Mutations in a minibinder against biofilm growth-associated repressor

The target was biofilm growth-associated repressor, or possibly one domain of it.

Target sequence: MAERIQKVVTVAHALAHPVRAQMVERLGEGPASVGDLAAPHALALPTIVRHLDVLADAGLVDTQKAGRVRTCTLNRAALGIVTDWLDHQRLIWEARTDRLEAFLQEDKGNE

Starting binder sequence: MSDAARRRALRRLDDMTDDIIDIIEENPEIPVDPDQLEREIIEEFREPIAEMSEDQLAEFRRAVEKSMRRIRRVLAS

Predicted starting complex, target first:
Amino acid sequence: MAERIQKVVTVAHALAHPVRAQMVERLGEGPASVGDLAAPHALALPTIVRHLDVLADAGLVDTQKAGRVRTCTLNRAALGIVTDWLDHQRLIWEARTDRLEAFLQEDKGNE
Amino acid sequence: MSDAARRRALRRLDDMTDDIIDIIEENPEIPVDPDQLEREIIEEFREPIAEMSEDQLAEFRRAVEKSMRRIRRVLAS
Repeated sequence: MAERIQKVVTVAHALAHPVRAQMVERLGEGPASVGDLAAPHALALPTIVRHLDVLADAGLVDTQKAGRVRTCTLNRAALGIVTDWLDHQRLIWEARTDRLEAFLQEDKGNE
Repeated sequence: MSDAARRRALRRLDDMTDDIIDIIEENPEIPVDPDQLEREIIEEFREPIAEMSEDQLAEFRRAVEKSMRRIRRVLAS
């Protein structure tokens, strides 16, 4: 339970930047080189690399080198941790609302 | 700074250097001023630099010099 929440926070923190969100969107379309991910941004190279490091440390991006080309891919399992946690919270909220409504209708019927 | 934090900073510098070299090799049309790049690299380490002892700072400077020699070789090729 606490480990899952920490993973959720880590992934959410990694996504909380426009440049990193755009990198994740690009990787959602398929693999990309480090150069491909850097090219659309007007940021210093070390800044771009820092953003990629944040994504990799959170487990959102995997890299594999083939010769001189380094390819980045999206780790969908890491995104799934956040999605599953959010879905779970929604189901709990819906169940609490349903119980409250049933209680209120029962009181009215007993009048 | 602690020895573990020192090792993390040096490892981070090496990893950043590798990634910068990959970008330069994959995008030869991007103009790179190596003196400006060196300043930009150092700026990314502002927080750990503030915690370094004088000996640790001297070690870090040598590591940056090594990284810049690697980068300059790539730019010259």

All structures were modeled, and the effects on binding are estimates that have not been tested experimentally.

The first variant combined M16L and L37V, which greatly reduced predicted binding. In the starting binder, M16 on helix 1 lay against target P46 and V49, and L37 on helix 2 also met P46. The variant could not be placed reliably on the target. Both replacements were hydrophobic, so side-chain shape and reach may matter here. The starting design remained the template.

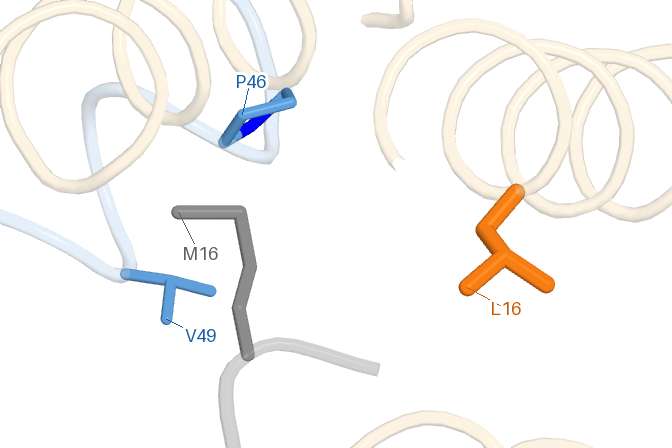
M16L near target P46 and V49, with the variant laid onto the earlier pose, the old side chain gray, the new one orange and target residues blue. The close-ups each come from a single predicted structure, whose polar contacts are dashed; the description keeps to bonds found in a majority of the models.

When E26S and E44W were introduced, predicted affinity rose sharply. On helix 1, E26 had only grazed the target, whereas the smaller S26 settled against target G35. On helix 2, W44 gave up the glutamate's salt bridge to target R50 and hydrogen bond to T47, resting instead on P46, T47 and R50. Binder D15 gained a salt bridge to target K65, and binder D18 and I21 reached target R68. Neither mutation could be credited alone, and both entered the template.

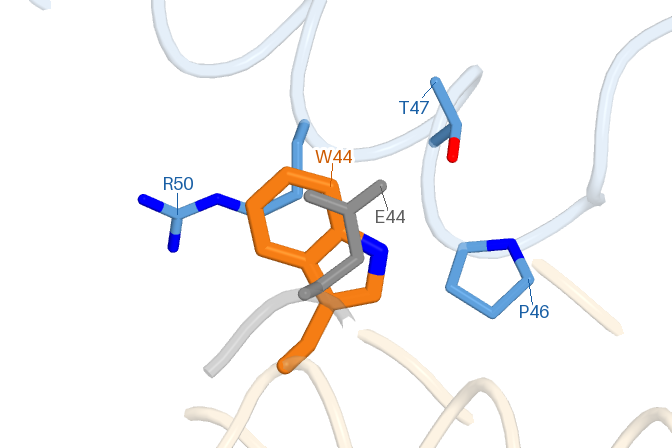
E44W with target P46, T47 and R50.

D19S with D22S was expected to weaken the complex severely. On helix 1 of the template, D19 formed a salt bridge with target R70 and touched V34 and V49, while D22 hydrogen-bonded to the backbone of target G35. The modeling gave no dependable pose for the variant. The short, neutral serines probably could not replace both carboxylates, and the template was retained.

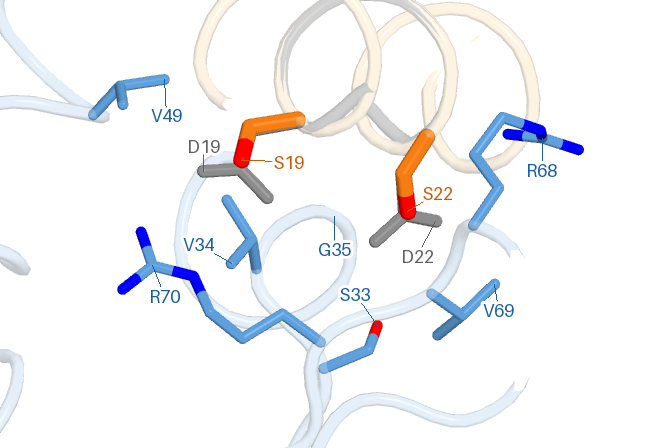
D19S and D22S, laid onto the earlier pose, with target residues including V34, G35, V49 and R70.

With D18Q and I21D, the complex was predicted to form far less readily. Binder D18 had lain against target K65 and R68, pairing its charge with K65, but Q18 kept only a hydrogen bond to that lysine. Binder I21 had rested on R68, which D21 hardly reached despite its complementary charge. The loss of both charge pairing and nonpolar contact may explain the result, and neither mutation was kept.

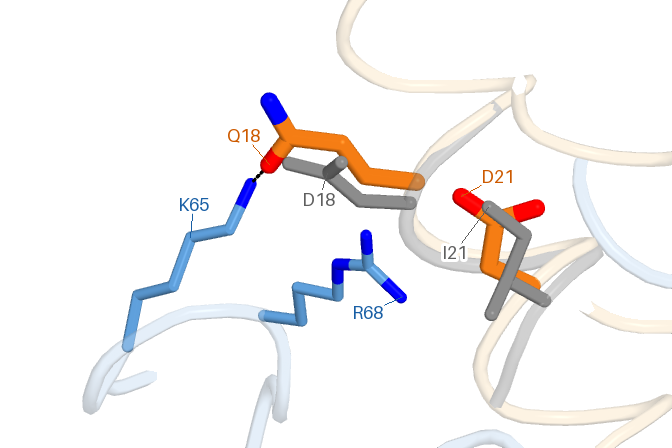
D18Q and I21D with target K65 and R68.

The effect of I20L and E40Y was a large drop in predicted binding. Binder I20 had contacted target L45 and P46, while L20 reached only L45. On helix 2, Y40 kept the glutamate's contact with P46 and added target V49, but binder M16 and D19 both lost V49. The bulky ring may have displaced helix 1 from this patch. The pair was discarded.

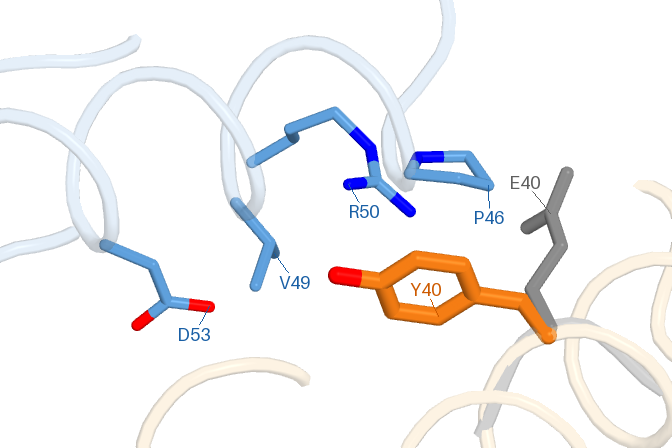
E40Y with target P46, V49, R50 and D53, with the old binder laid onto the new pose.

When D22M was made alone, predicted affinity fell. The methionine lay against target V69 but could not reproduce the aspartate's hydrogen bond to the G35 backbone, and binder I23 lost contact with target I48. This suggested that the polar bond was worth more than the new hydrophobic contact, and D22 was retained.

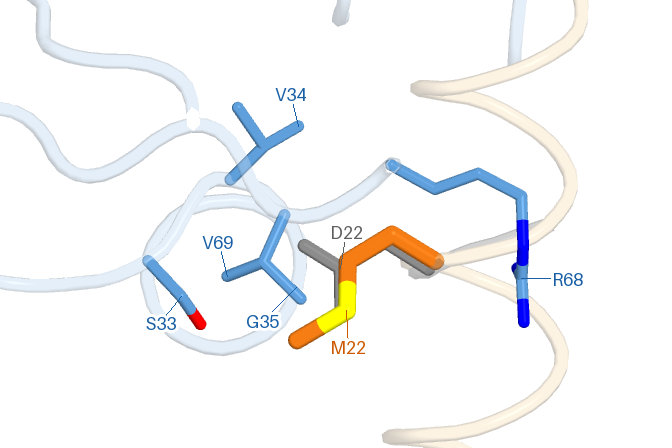
D22M with target residues including V34, G35 and V69.

D18T with D22I was expected to destabilize the complex greatly. Binder T18 made no lasting target contact, and I22 leaned on target R70 instead of bonding to G35. The salt bridges from binder D18 and D15 to target K65 both disappeared, as did the contacts of binder I21 with target R68 and binder I23 with target I48. Removing the two aspartates apparently loosened much of helix 1, and the template stood.

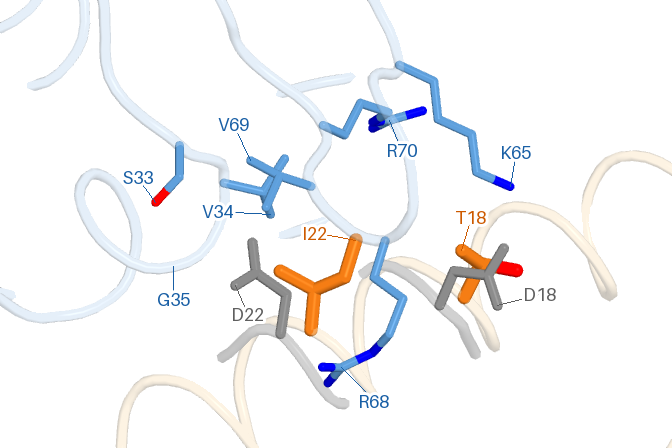
D22I and D18T with target residues including G35, K65, R68 and R70.

A binder carrying R12L and N27T was predicted to associate much less readily. L12, on helix 1, removed a positive charge near target R50 but made no stable contact itself. In the following loop, T27 still touched target A39 but lacked the asparagine's hydrogen bond to the G35 backbone. That loss may have outweighed any relief of repulsion. Neither mutation was carried forward.

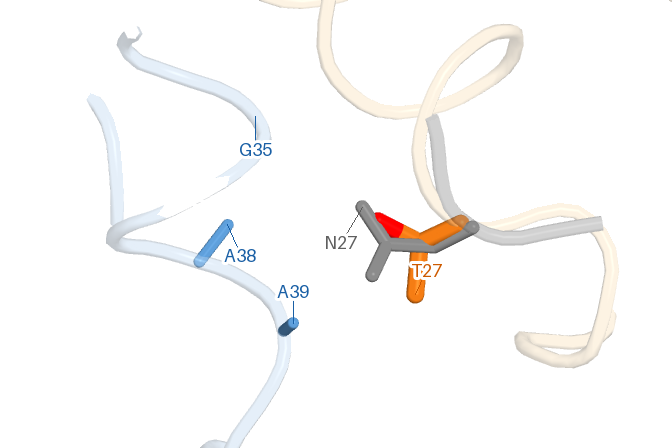
N27T with target G35, A38 and A39.

S26M and V32Y together cut predicted binding sharply. M26 met target G35 as the serine had, and Y32 in the binder loop lay against target L45, which the valine had only brushed. However, binder N27 lost target A39, and binder L37 shifted from target P46 to L45. The larger side chains may have pushed their neighbors out of place. The template was unchanged.

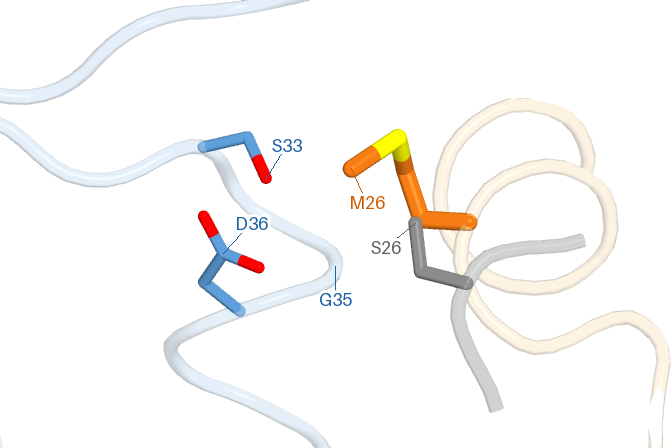
S26M with target S33, G35 and D36.

When R73K was introduced, predicted affinity held about level. Neither arginine nor lysine made a persistent target contact from this position on helix 3, and the positive charge was conserved. The mutation was not adopted.

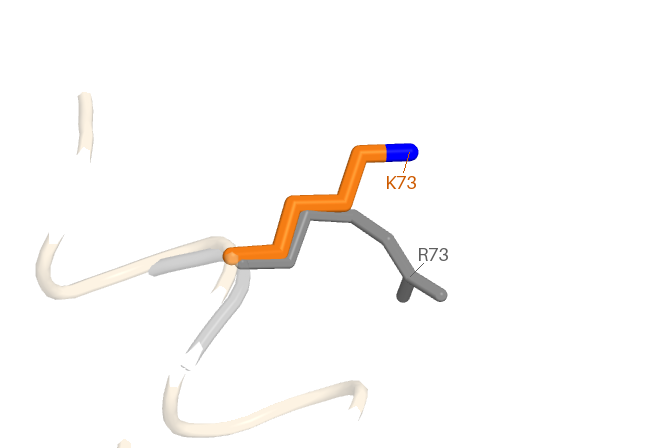
R73K, with no target residue close enough to be drawn.

W44E with Q56E was expected to strengthen the complex. The restored E44 gave up the tryptophan's contact with target T47, kept P46 and R50, and regained the salt bridge to R50. Binder R12 also no longer sat near R50. Position 56 on helix 3 had no steady contact before or after. The salt bridge was a plausible cause, although E56 could have contributed. This variant became the template, and it suggested that the earlier gain owed more to E26S than to tryptophan.

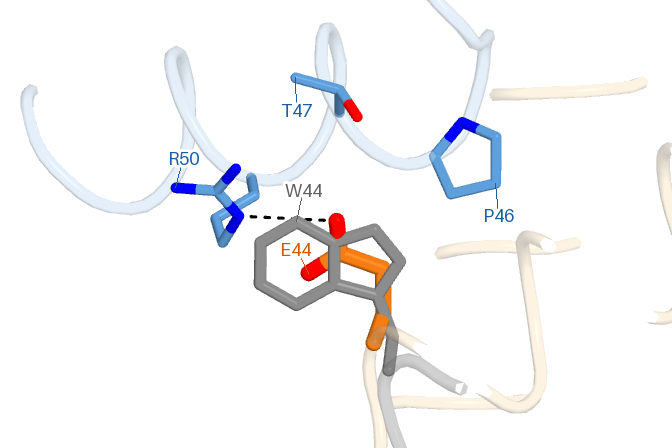
W44E with target P46, T47 and R50.

After I23M and E44R, the complex was predicted to form less readily. On helix 1, M23 kept the isoleucine's contacts with target V34, A38 and L45 and added G35 and I48, while binder M16 lost target P46. R44 hydrogen-bonded to target T47 but replaced the salt bridge to R50 with a like-charge pair. Repulsion may have outweighed the wider packing, and the variant was set aside.

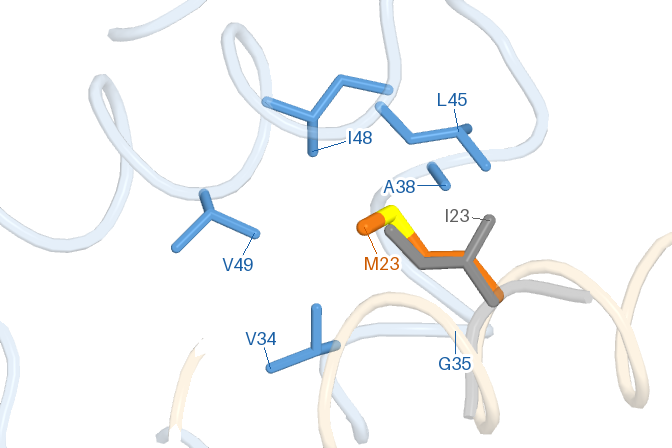
I23M with target residues including V34, A38, L45 and I48.

I21E and D22F produced a steep decline in predicted binding. Binder I21 only skimmed target R68 in this template, whereas E21 formed a salt bridge with it. F22 spread over target S33, V34, G35, R68 and V69, but the hydrogen bond to G35 was gone, and binder S26 lost its contact there too. As with methionine and isoleucine at position 22, hydrophobic bulk seemed a poor substitute for that bond. Neither mutation was retained.

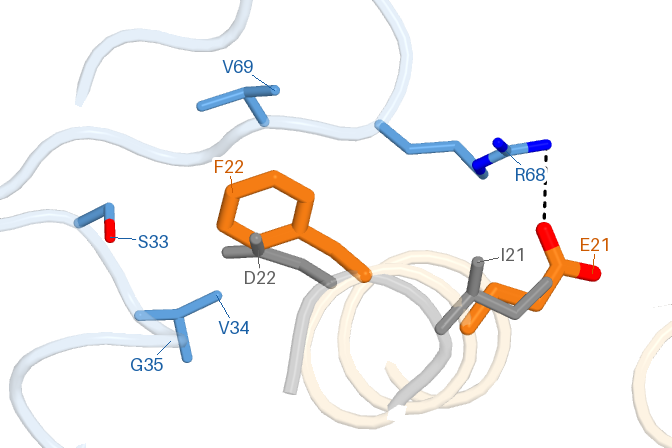
D22F and I21E with target S33, V34, G35, R68 and V69.

With E25D in the binder, predicted affinity stayed about the same. Both acids formed a salt bridge from helix 1 to target R68, whose flexible side chain presumably accommodated the shorter aspartate. The template kept E25.

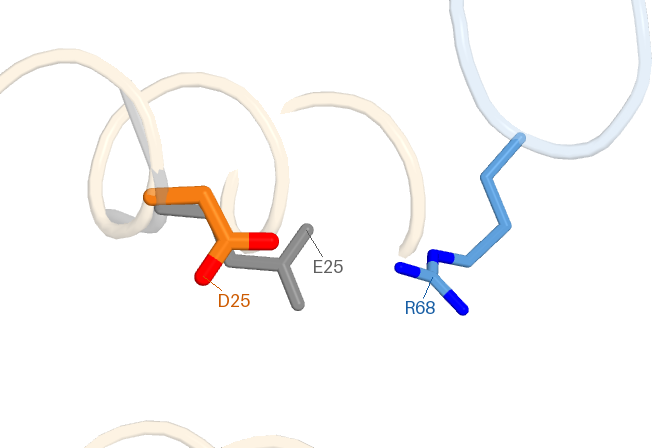
E25D with target R68.

D18V with E40Q was expected to weaken the complex substantially. Binder Q40 preserved the glutamate's contacts with target A44 and P46. V18, in contrast, scarcely reached target R68, and both salt bridges to target K65, from binder D18 and D15, were lost. This pointed toward position 18, although no variant changed it alone. The pair was not kept.

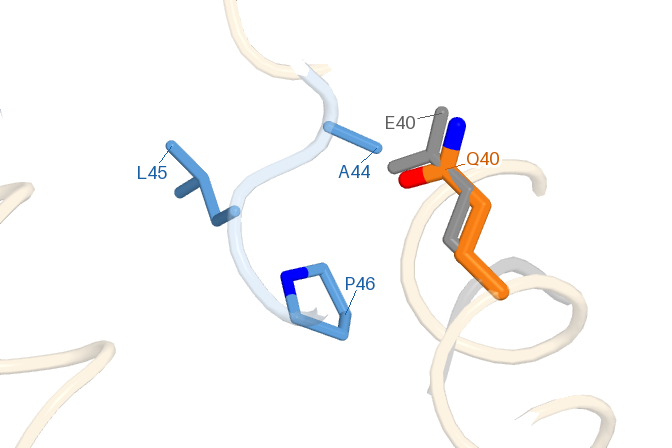
E40Q with target A44, L45 and P46.

With I30R, the complex was predicted to form more readily. In the binder loop, I30 had made no sustained target contact. R30 hydrogen-bonded to the backbones of target A38, H41 and L43 and lay against L45. Arginine's length and multiple hydrogen-bond donors probably suited this cluster of backbone groups, where a target helix gives way to a loop. The mutation entered the template.

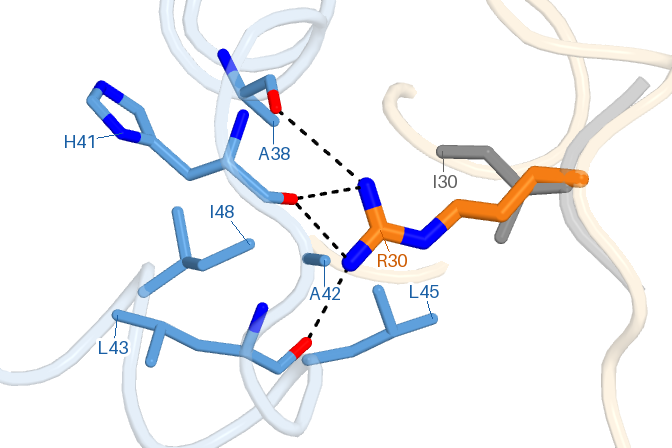
I30R with target residues including A38, H41, L43 and L45.

This last template was the best design overall. It differed from the start by E26S, I30R and Q56E, and had a confidently modeled interface and much stronger predicted binding.

Final binder sequence: MSDAARRRALRRLDDMTDDIIDIIESNPERPVDPDQLEREIIEEFREPIAEMSEDELAEFRRAVEKSMRRIRRVLAS

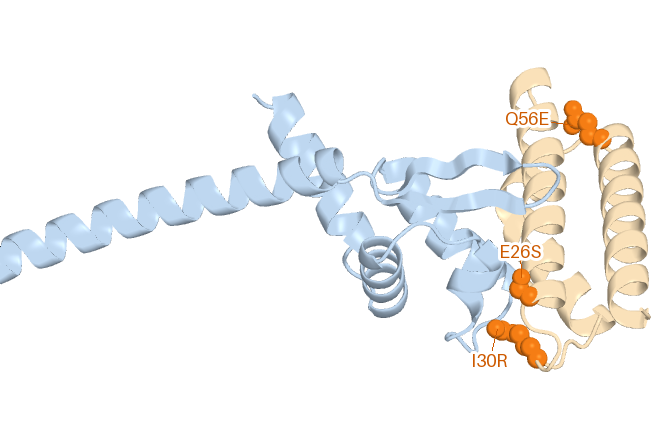
The final complex, with the target pale blue, the binder pale orange and the side chains that differ from the start shown as orange spheres.

The predictions favored a binder that covered the target's hydrophobic patch of V34, L45, P46 and V49 with nonpolar side chains, namely M16, I20, I23 and L37. Around that patch they favored acids facing the target's basic residues: binder D15 and D18 at K65, D19 at R70, glutamate or aspartate at position 25 for R68, and E44 at R50. They also favored hydrogen bonds to the target backbone, from binder D22 and N27 to G35 and from R30 to A38, H41 and L43, with a small serine at position 26.

The predictions disfavored hydrophobic replacements for binder D22, neutral residues at 18 or 19, a positive charge at 44, and added bulk at 26, 32 or 40. Most of these were tested in pairs, so the evidence for individual positions was firmest for D22 and R30. Additional packing did not improve predicted binding in variants that also gave up a salt bridge or backbone hydrogen bond, except when E44W accompanied E26S.